The binder covers a largely helical surface on a polymerase nucleotidyl transferase domain-containing protein from Bacillales, where leucines and phenylalanines lie among polar and charged side chains. All structures and binding effects described here are computed predictions, not measurements.

Target sequence: MKNIPDFFDNYHLPDGLYECTIEEIEQRFLFSEKRIYLWGLFKNLINRLIGLGLKPKALLIDGSFVTGREEPGDVDFAALIPPPVIEEALKTLDEHDKHAIFLFMSPENQTAIRSLFGTHLLLADTEDSLNHWVDFFRTGGANGKLRDRDPERDPDWVIVPQSKGILKVYLDGGDI

Starting minibinder, 69 residues: MTKEEREERQFREYFKQFVRENPQYQQYLDDLAGVSDDEFAENIRLPPDVKFQFLDWVDRMLQELRRRQ

Backbone model:
Amino acid sequence: MKNIPDFFDNYHLPDGLYECTIEEIEQRFLFSEKRIYLWGLFKNLINRLIGLGLKPKALLIDGSFVTGREEPGDVDFAALIPPPVIEEALKTLDEHDKHAIFLFMSPENQTAIRSLFGTHLLLADTEDSLNHWVDFFRTGGANGKLRDRDPERDPDWVIVPQSKGILKVYLDGGDI
Amino acid sequence: MTKEEREERQFREYFKQFVRENPQYQQYLDDLAGVSDDEFAENIRLPPDVKFQFLDWVDRMLQELRRRQ
Repeated sequence: MKNIPDFFDNYHLPDGLYECTIEEIEQRFLFSEKRIYLWGLFKNLINRLIGLGLKPKALLIDGSFVTGREEPGDVDFAALIPPPVIEEALKTLDEHDKHAIFLFMSPENQTAIRSLFGTHLLLADTEDSLNHWVDFFRTGGANGKLRDRDPERDPDWVIVPQSKGILKVYLDGGDI
Repeated sequence: MTKEEREERQFREYFKQFVRENPQYQQYLDDLAGVSDDEFAENIRLPPDVKFQFLDWVDRMLQELRRRQ
């Protein structure tokens, strides 16, 4: 059985949280040049965090990247990095690398991070706070937005469902 | 102007300032001369080490602005 289910409406994952591997995401979601490029940027960012001693325990991946959209705008994700991991990195790094940690934690830098890496980086410090992101990401929004209009598709609109599926990856190896 | 348009313009202006301090990177600006701010942001291709250098530069510049407040 596949760990990532088929789309229920030819566009969205069924409601759920699907634990999978990086390889499974790469096999399923790299179906356009834009996606290959964005994923490469995402991997560069995650590998930078690993190099700073900030290896995420888990990632949640959501947004248009985990849909059938040919060219998503970014890779939306949340990374679980517990405070002891951050504390240990701050003890062992030189001042330049310590500065880089604070850079990634600062909300003011998210515009630059998105422009450079095609991602909206969200941090969670506990499994519970990660689970709150799970609930947020699975929700289609209070207004059930009508939309991903693509004029090259069937004239029937793609309606954003009130709930949808997202992915979770546990990182247990080295670089990704 | 939308928030996104302001952010794209700001990104380009910061990168120009960064290149003035790091002229070895001038070719990245020259390759995209004449394009709009959204096309610049979408099409700029920096090696990862240059991206991290620029991101570090932006963070230092923003910290300096906060310190003056």

Each trial mutates the binder and is compared with the running best, initially this starting design.

## Trial 1

What does F11W/F52Y do, given that Phe11 rests on target Ser115 and Leu116, and Phe52 on target Leu45, Arg48, Phe104 and Phe117?

Result: The pair is predicted to be very harmful, and no reliable binding mode emerges. One or both sites may lack room for a larger, more polar aromatic.

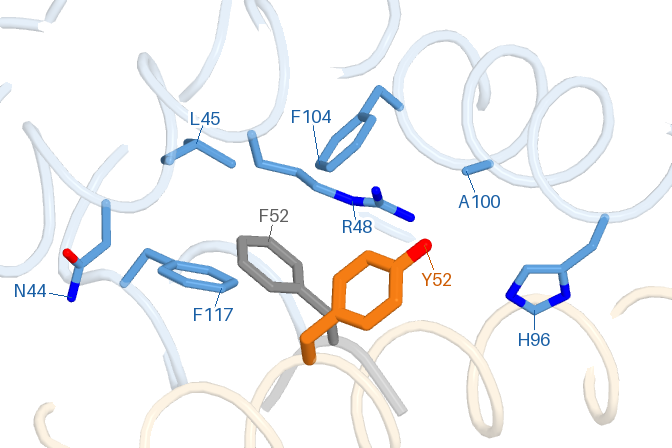
F52Y overlaid on the earlier design's pose, with the old side chain gray, the new one orange and target residues, including Leu45, Arg48 and Phe117, blue. Here and below, any dashes link polar atoms that lie close in one sampled model; only those that persist from model to model count as bonds in the text.

## Trial 2

Ala41 grazes target Ser115, while Lys51 lies against target Leu116 and Phe117 and hydrogen-bonds to the Leu116 backbone. How does A41G/K51R fare?

Result: It is predicted to be helpful and becomes the running best. Gly41 still grazes Ser115. Arg51 keeps the backbone bond, reaches target Leu41 and hydrogen-bonds to target Tyr37, plausibly because its guanidinium group can serve separate partners. Binder Glu42 also gains a salt bridge to target Lys34.

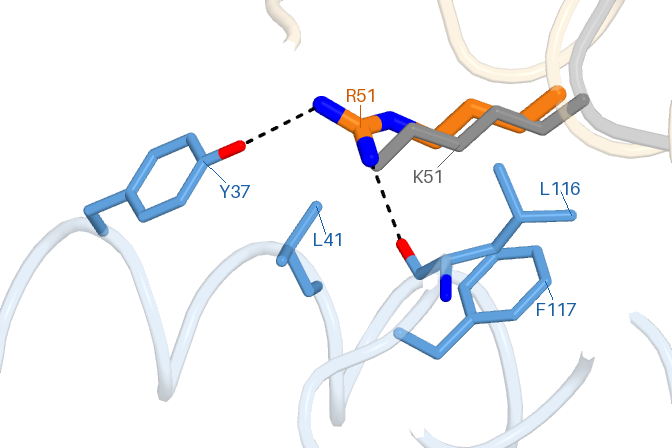
K51R beside target Tyr37, Leu41, Leu116 and Phe117.

## Trial 3

In helix 4, Leu55 nestles among target Leu103, Phe104, Ala112, Ile113 and Leu116, and Asp56 skims target His99 and Leu103. What follows from L55W/D56S?

Result: This variant is predicted to be very harmful and cannot be placed confidently. Tryptophan probably overfills the leucine's site, though Ser56 may contribute.

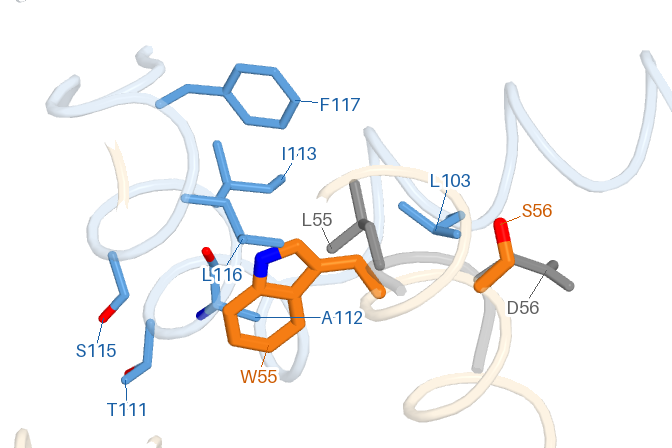
L55W/D56S overlaid on the earlier design's pose, near target Leu103, Ala112, Ile113 and Leu116.

## Trial 4

Gly41, in helix 3, only brushes target Ser115. What happens with G41A?

Result: Restoring alanine is predicted to be very helpful, and it is kept. Ala41 now sits against Ser115, and its methyl group may also steady the helix. The running best differs from the start only by K51R, which isolates the arginine's benefit.

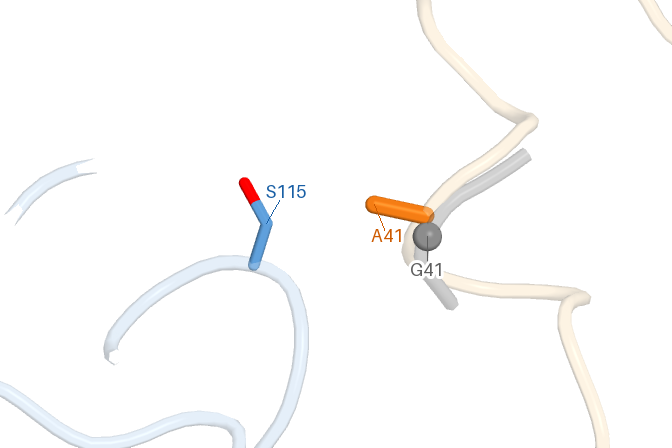
G41A next to target Ser115.

## Trial 5

Loop residue Arg45 and helix 4's Arg51 both hydrogen-bond to target Tyr37. What is the effect of R45H/R51K?

Result: Together they are predicted to be very harmful, leaving no dependable model of the complex. The shorter side chains may fail to hold Tyr37, though their shares of the loss are unclear.

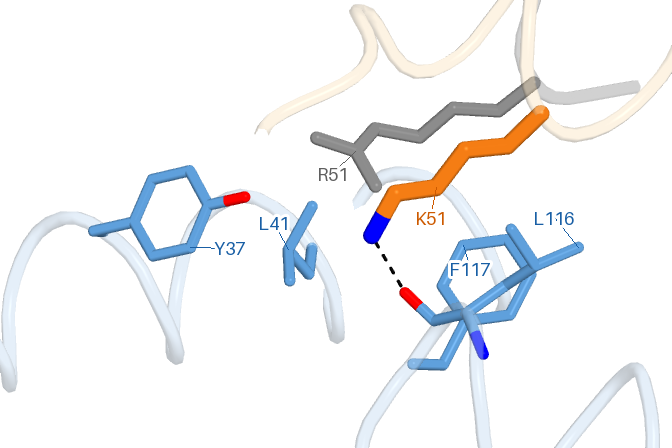
R51K with target Tyr37, Leu41, Leu116 and Phe117.

## Trial 6

What about D56N/Q63V in helix 4, where Asp56 lightly touches target His96 and Leu103, and Gln63 just reaches target His99?

Result: The combination is predicted to be very harmful. Asn56 keeps its light contacts, Val63 has no steady partner, and binder Asp59 stops packing against target Asn109. These small shifts hardly explain the loss; valine's poor fit in helices might matter.

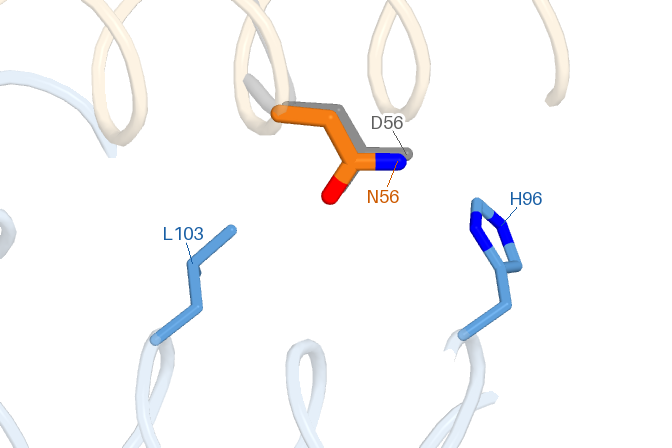
D56N near target His96 and Leu103.

## Trial 7

Pro48, early in helix 4, leans on target Asn44. How does P48I compare?

Result: Isoleucine is predicted to be helpful and is carried forward. It still meets Asn44, and binder Arg51 now also packs against target Leu116. A larger hydrophobic side chain may seat this end of the helix better.

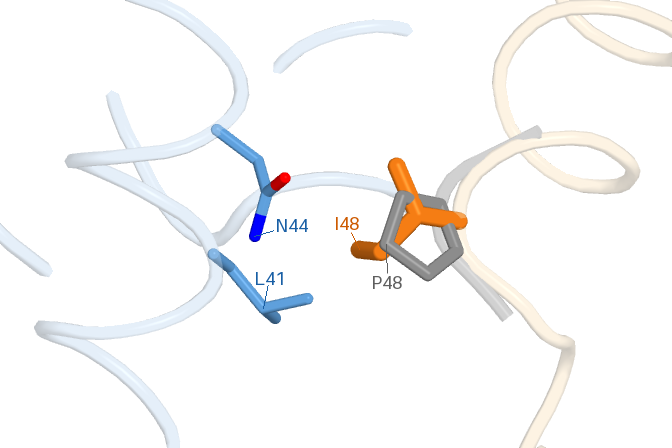
P48I beside target Leu41 and Asn44.

## Trial 8

Phe52 contacts target Leu45, Arg48, Phe104 and Phe117, while Gln63 skims target His99. What does F52I/Q63T bring?

Result: It is predicted to be very harmful, with no convincing placement on the target. Losing the flat ring is a likely cause, although both new residues are also beta-branched and could weaken helix 4.

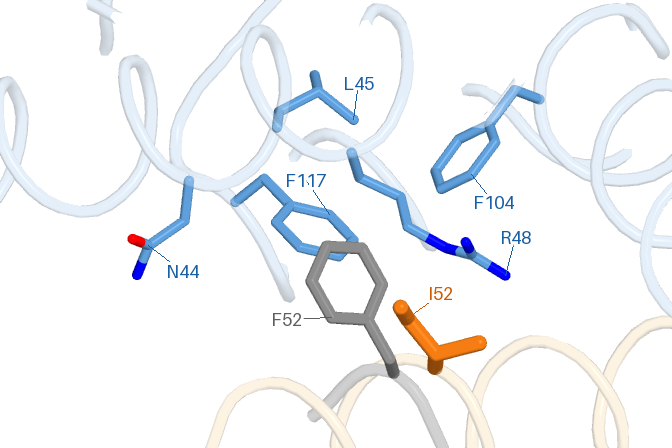
F52I among target Leu45, Arg48, Phe104 and Phe117.

## Trial 9

Tyr14 in helix 1 has no steady target partner, and loop residue Ile44 hydrogen-bonds through its backbone to target Tyr37. How does Y14F/I44L fare?

Result: The pair is predicted to be helpful, and both mutations join the running best. Phe14 likewise has no partner, and Leu44 only grazes Tyr37. The contacts do not explain the gain, which might come from packing within the binder.

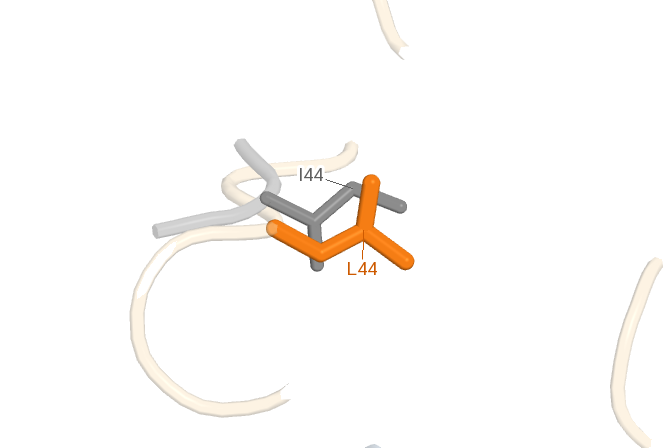
I44L, with no target residue near enough to draw.

## Trial 10

Arg66, late in helix 4, forms a salt bridge with target Glu108. What does R66H do?

Result: The swap is predicted to be harmless but brings no clear gain, so Arg66 stays. His66 rests on Glu108 and hydrogen-bonds to it, which may compensate for the salt bridge.

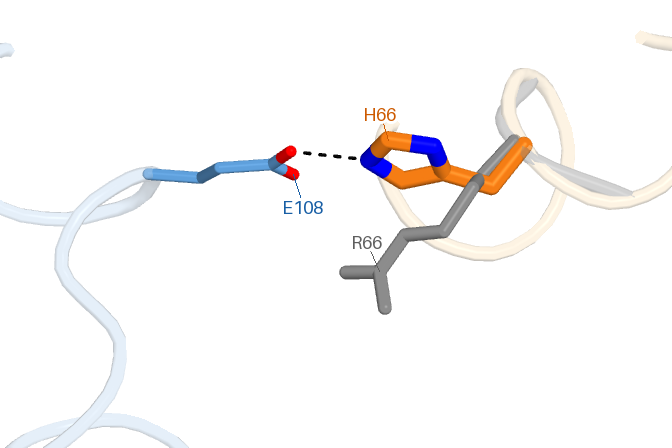
R66H next to target Glu108.

## Trial 11

Arg51 links target Tyr37 to the Leu116 backbone and lies along target Leu41, Leu116 and Phe117. What happens with R51V?

Result: This mutation alone is predicted to be very harmful, and the binder's position becomes uncertain. Valine is short and has no side-chain hydrogen-bond donor, so it presumably cannot span the site.

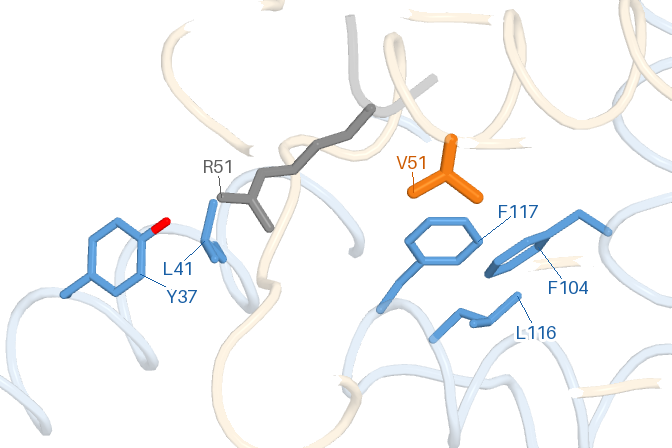
R51V with target Tyr37, Leu41, Leu116 and Phe117.

## Trial 12

What comes of I48S/R66V, when Ile48 rests on target Asn44 and Arg66 pairs with target Glu108?

Result: These mutations are predicted to be harmful. Ser48 scarcely reaches Asn44, and neither Val66 nor binder Leu62 holds Glu108, though binder Phe52 regains target Phe104. Lost contact at either end of helix 4 could be responsible.

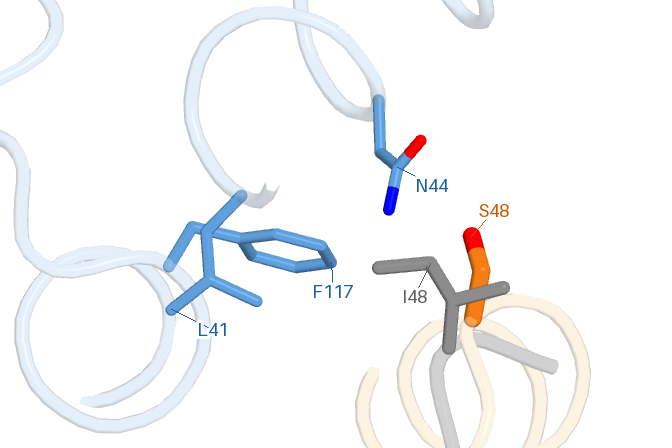
I48S near target Leu41, Asn44 and Phe117.

## Trial 13

Glu8 in helix 1 makes no lasting target contact, while Ile48 meets target Asn44. How does E8L/I48T compare?

Result: It is predicted to be harmful. Thr48 adds a hydrogen bond to Asn44 and Leu8 brushes target Ser115, but binder Ala41 loses its packing there. Position 48 may prefer hydrophobic bulk, or Leu8 may disturb its surroundings.

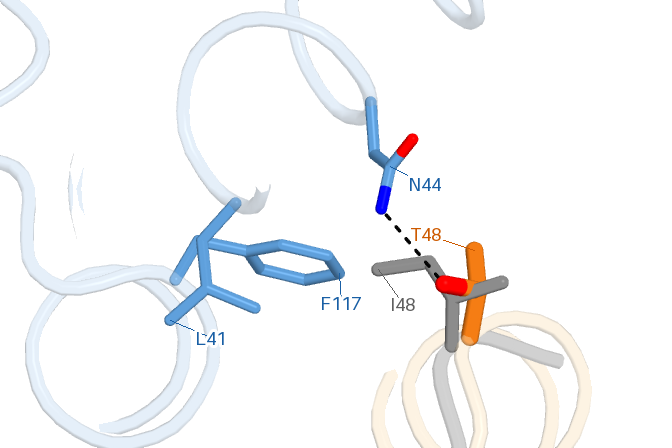
I48T beside target Leu41, Asn44 and Phe117.

## Trial 14

Glu7 in helix 1 touches target Thr111 and forms a salt bridge with target Arg114. What is the effect of E7Q?

Result: Glutamine is predicted to be harmless, performing about the same, and Glu7 remains. Gln7 keeps the Thr111 contact without the salt bridge, suggesting that the charge adds little.

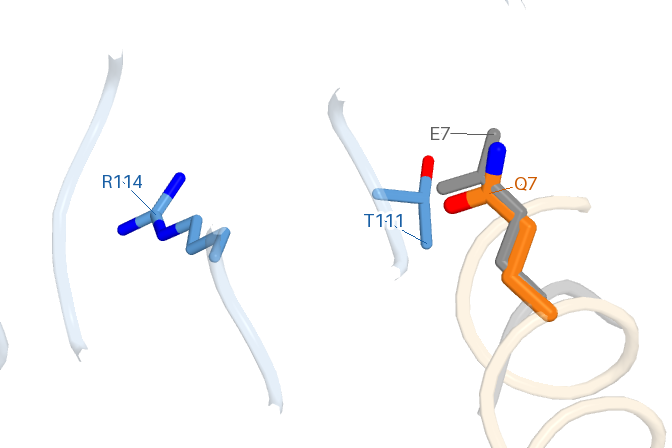
E7Q with target Thr111 and Arg114.

## Trial 15

Ala41 sits against target Ser115, and Arg51 engages target Tyr37, Leu41, Leu116 and Phe117. What follows from A41I/R51Y?

Result: The pair is predicted to be very harmful, and no trustworthy complex appears. A rigid tyrosine probably cannot reproduce arginine's hydrogen bonds, and isoleucine may crowd Ser115.

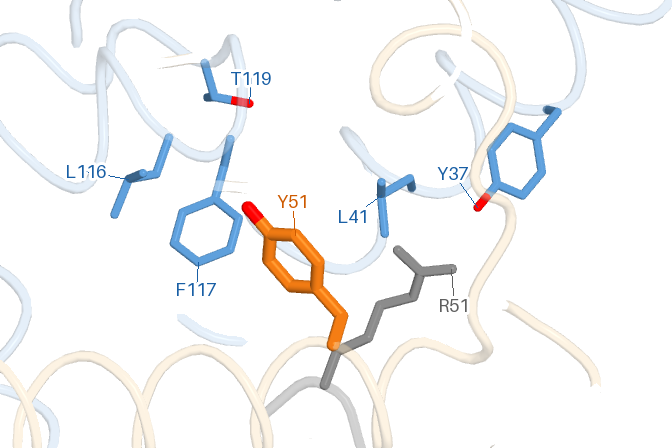
R51Y among target Tyr37, Leu41, Leu116 and Phe117.

## Trial 16

Phe52 now lies against target Leu45, Arg48 and Phe117. What does F52L do?

Result: Leucine is predicted to be very harmful. It keeps Arg48 and Phe117 but loses Leu45. Elsewhere, binder Leu62 leaves target Glu108 and binder Asp56 gains a hydrogen bond to target His99. The site seems to need phenylalanine's reach and shape as well as its hydrophobicity.

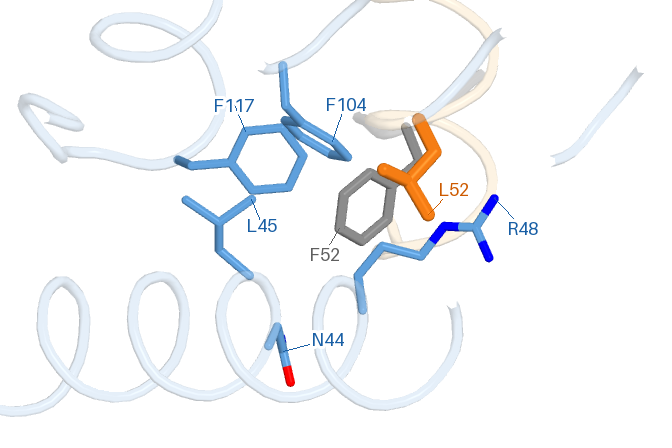
F52L near target Leu45, Arg48, Phe104 and Phe117.

## The final design

The overall best carries Y14F/I44L/P48I/K51R, a set predicted to be very helpful relative to the start, with a confidently modelled interface.

Final sequence: MTKEEREERQFREFFKQFVRENPQYQQYLDDLAGVSDDEFAENLRLPIDVRFQFLDWVDRMLQELRRRQ

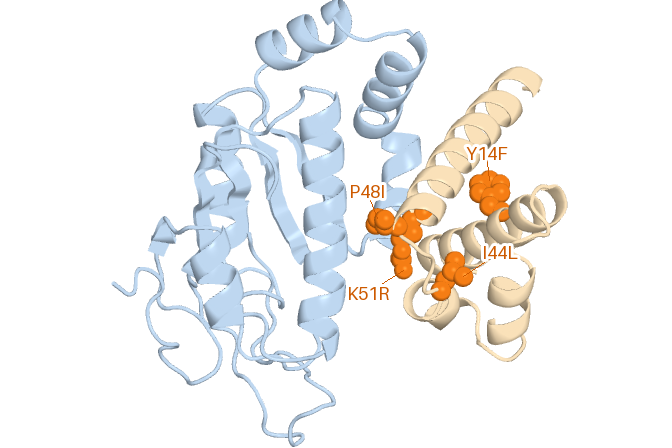
The whole final complex, with the target pale blue, the binder pale orange and side chains that differ from the start as orange spheres.

## What this target wants

The predictions favor an interface carried by binder helix 4. Arginine suits position 51, bridging target Tyr37 and the Leu116 backbone. Phenylalanine suits 52, against target Leu45, Arg48 and Phe117. Leu55 fills the hydrophobic patch around target Leu103 and Ile113, and isoleucine is preferred over proline at 48.

Around this core, alanine is favored over glycine at binder position 41, and Phe14 and Leu44 are favored as a pair. Binder Phe11 and Phe54 cover target Leu116, and binder Asp59 hydrogen-bonds to target His99 and Asn109, though none is tested alone. The salt bridges from positions 7 and 66 appear replaceable by glutamine and histidine contacts, respectively.

The predictions argue against valine at 51 and leucine at 52. With less certainty, because the mutations come in pairs, they also discourage larger aromatics at 11, 52 and 55, small polar residues at 48, histidine at 45, and beta-branched residues at 63.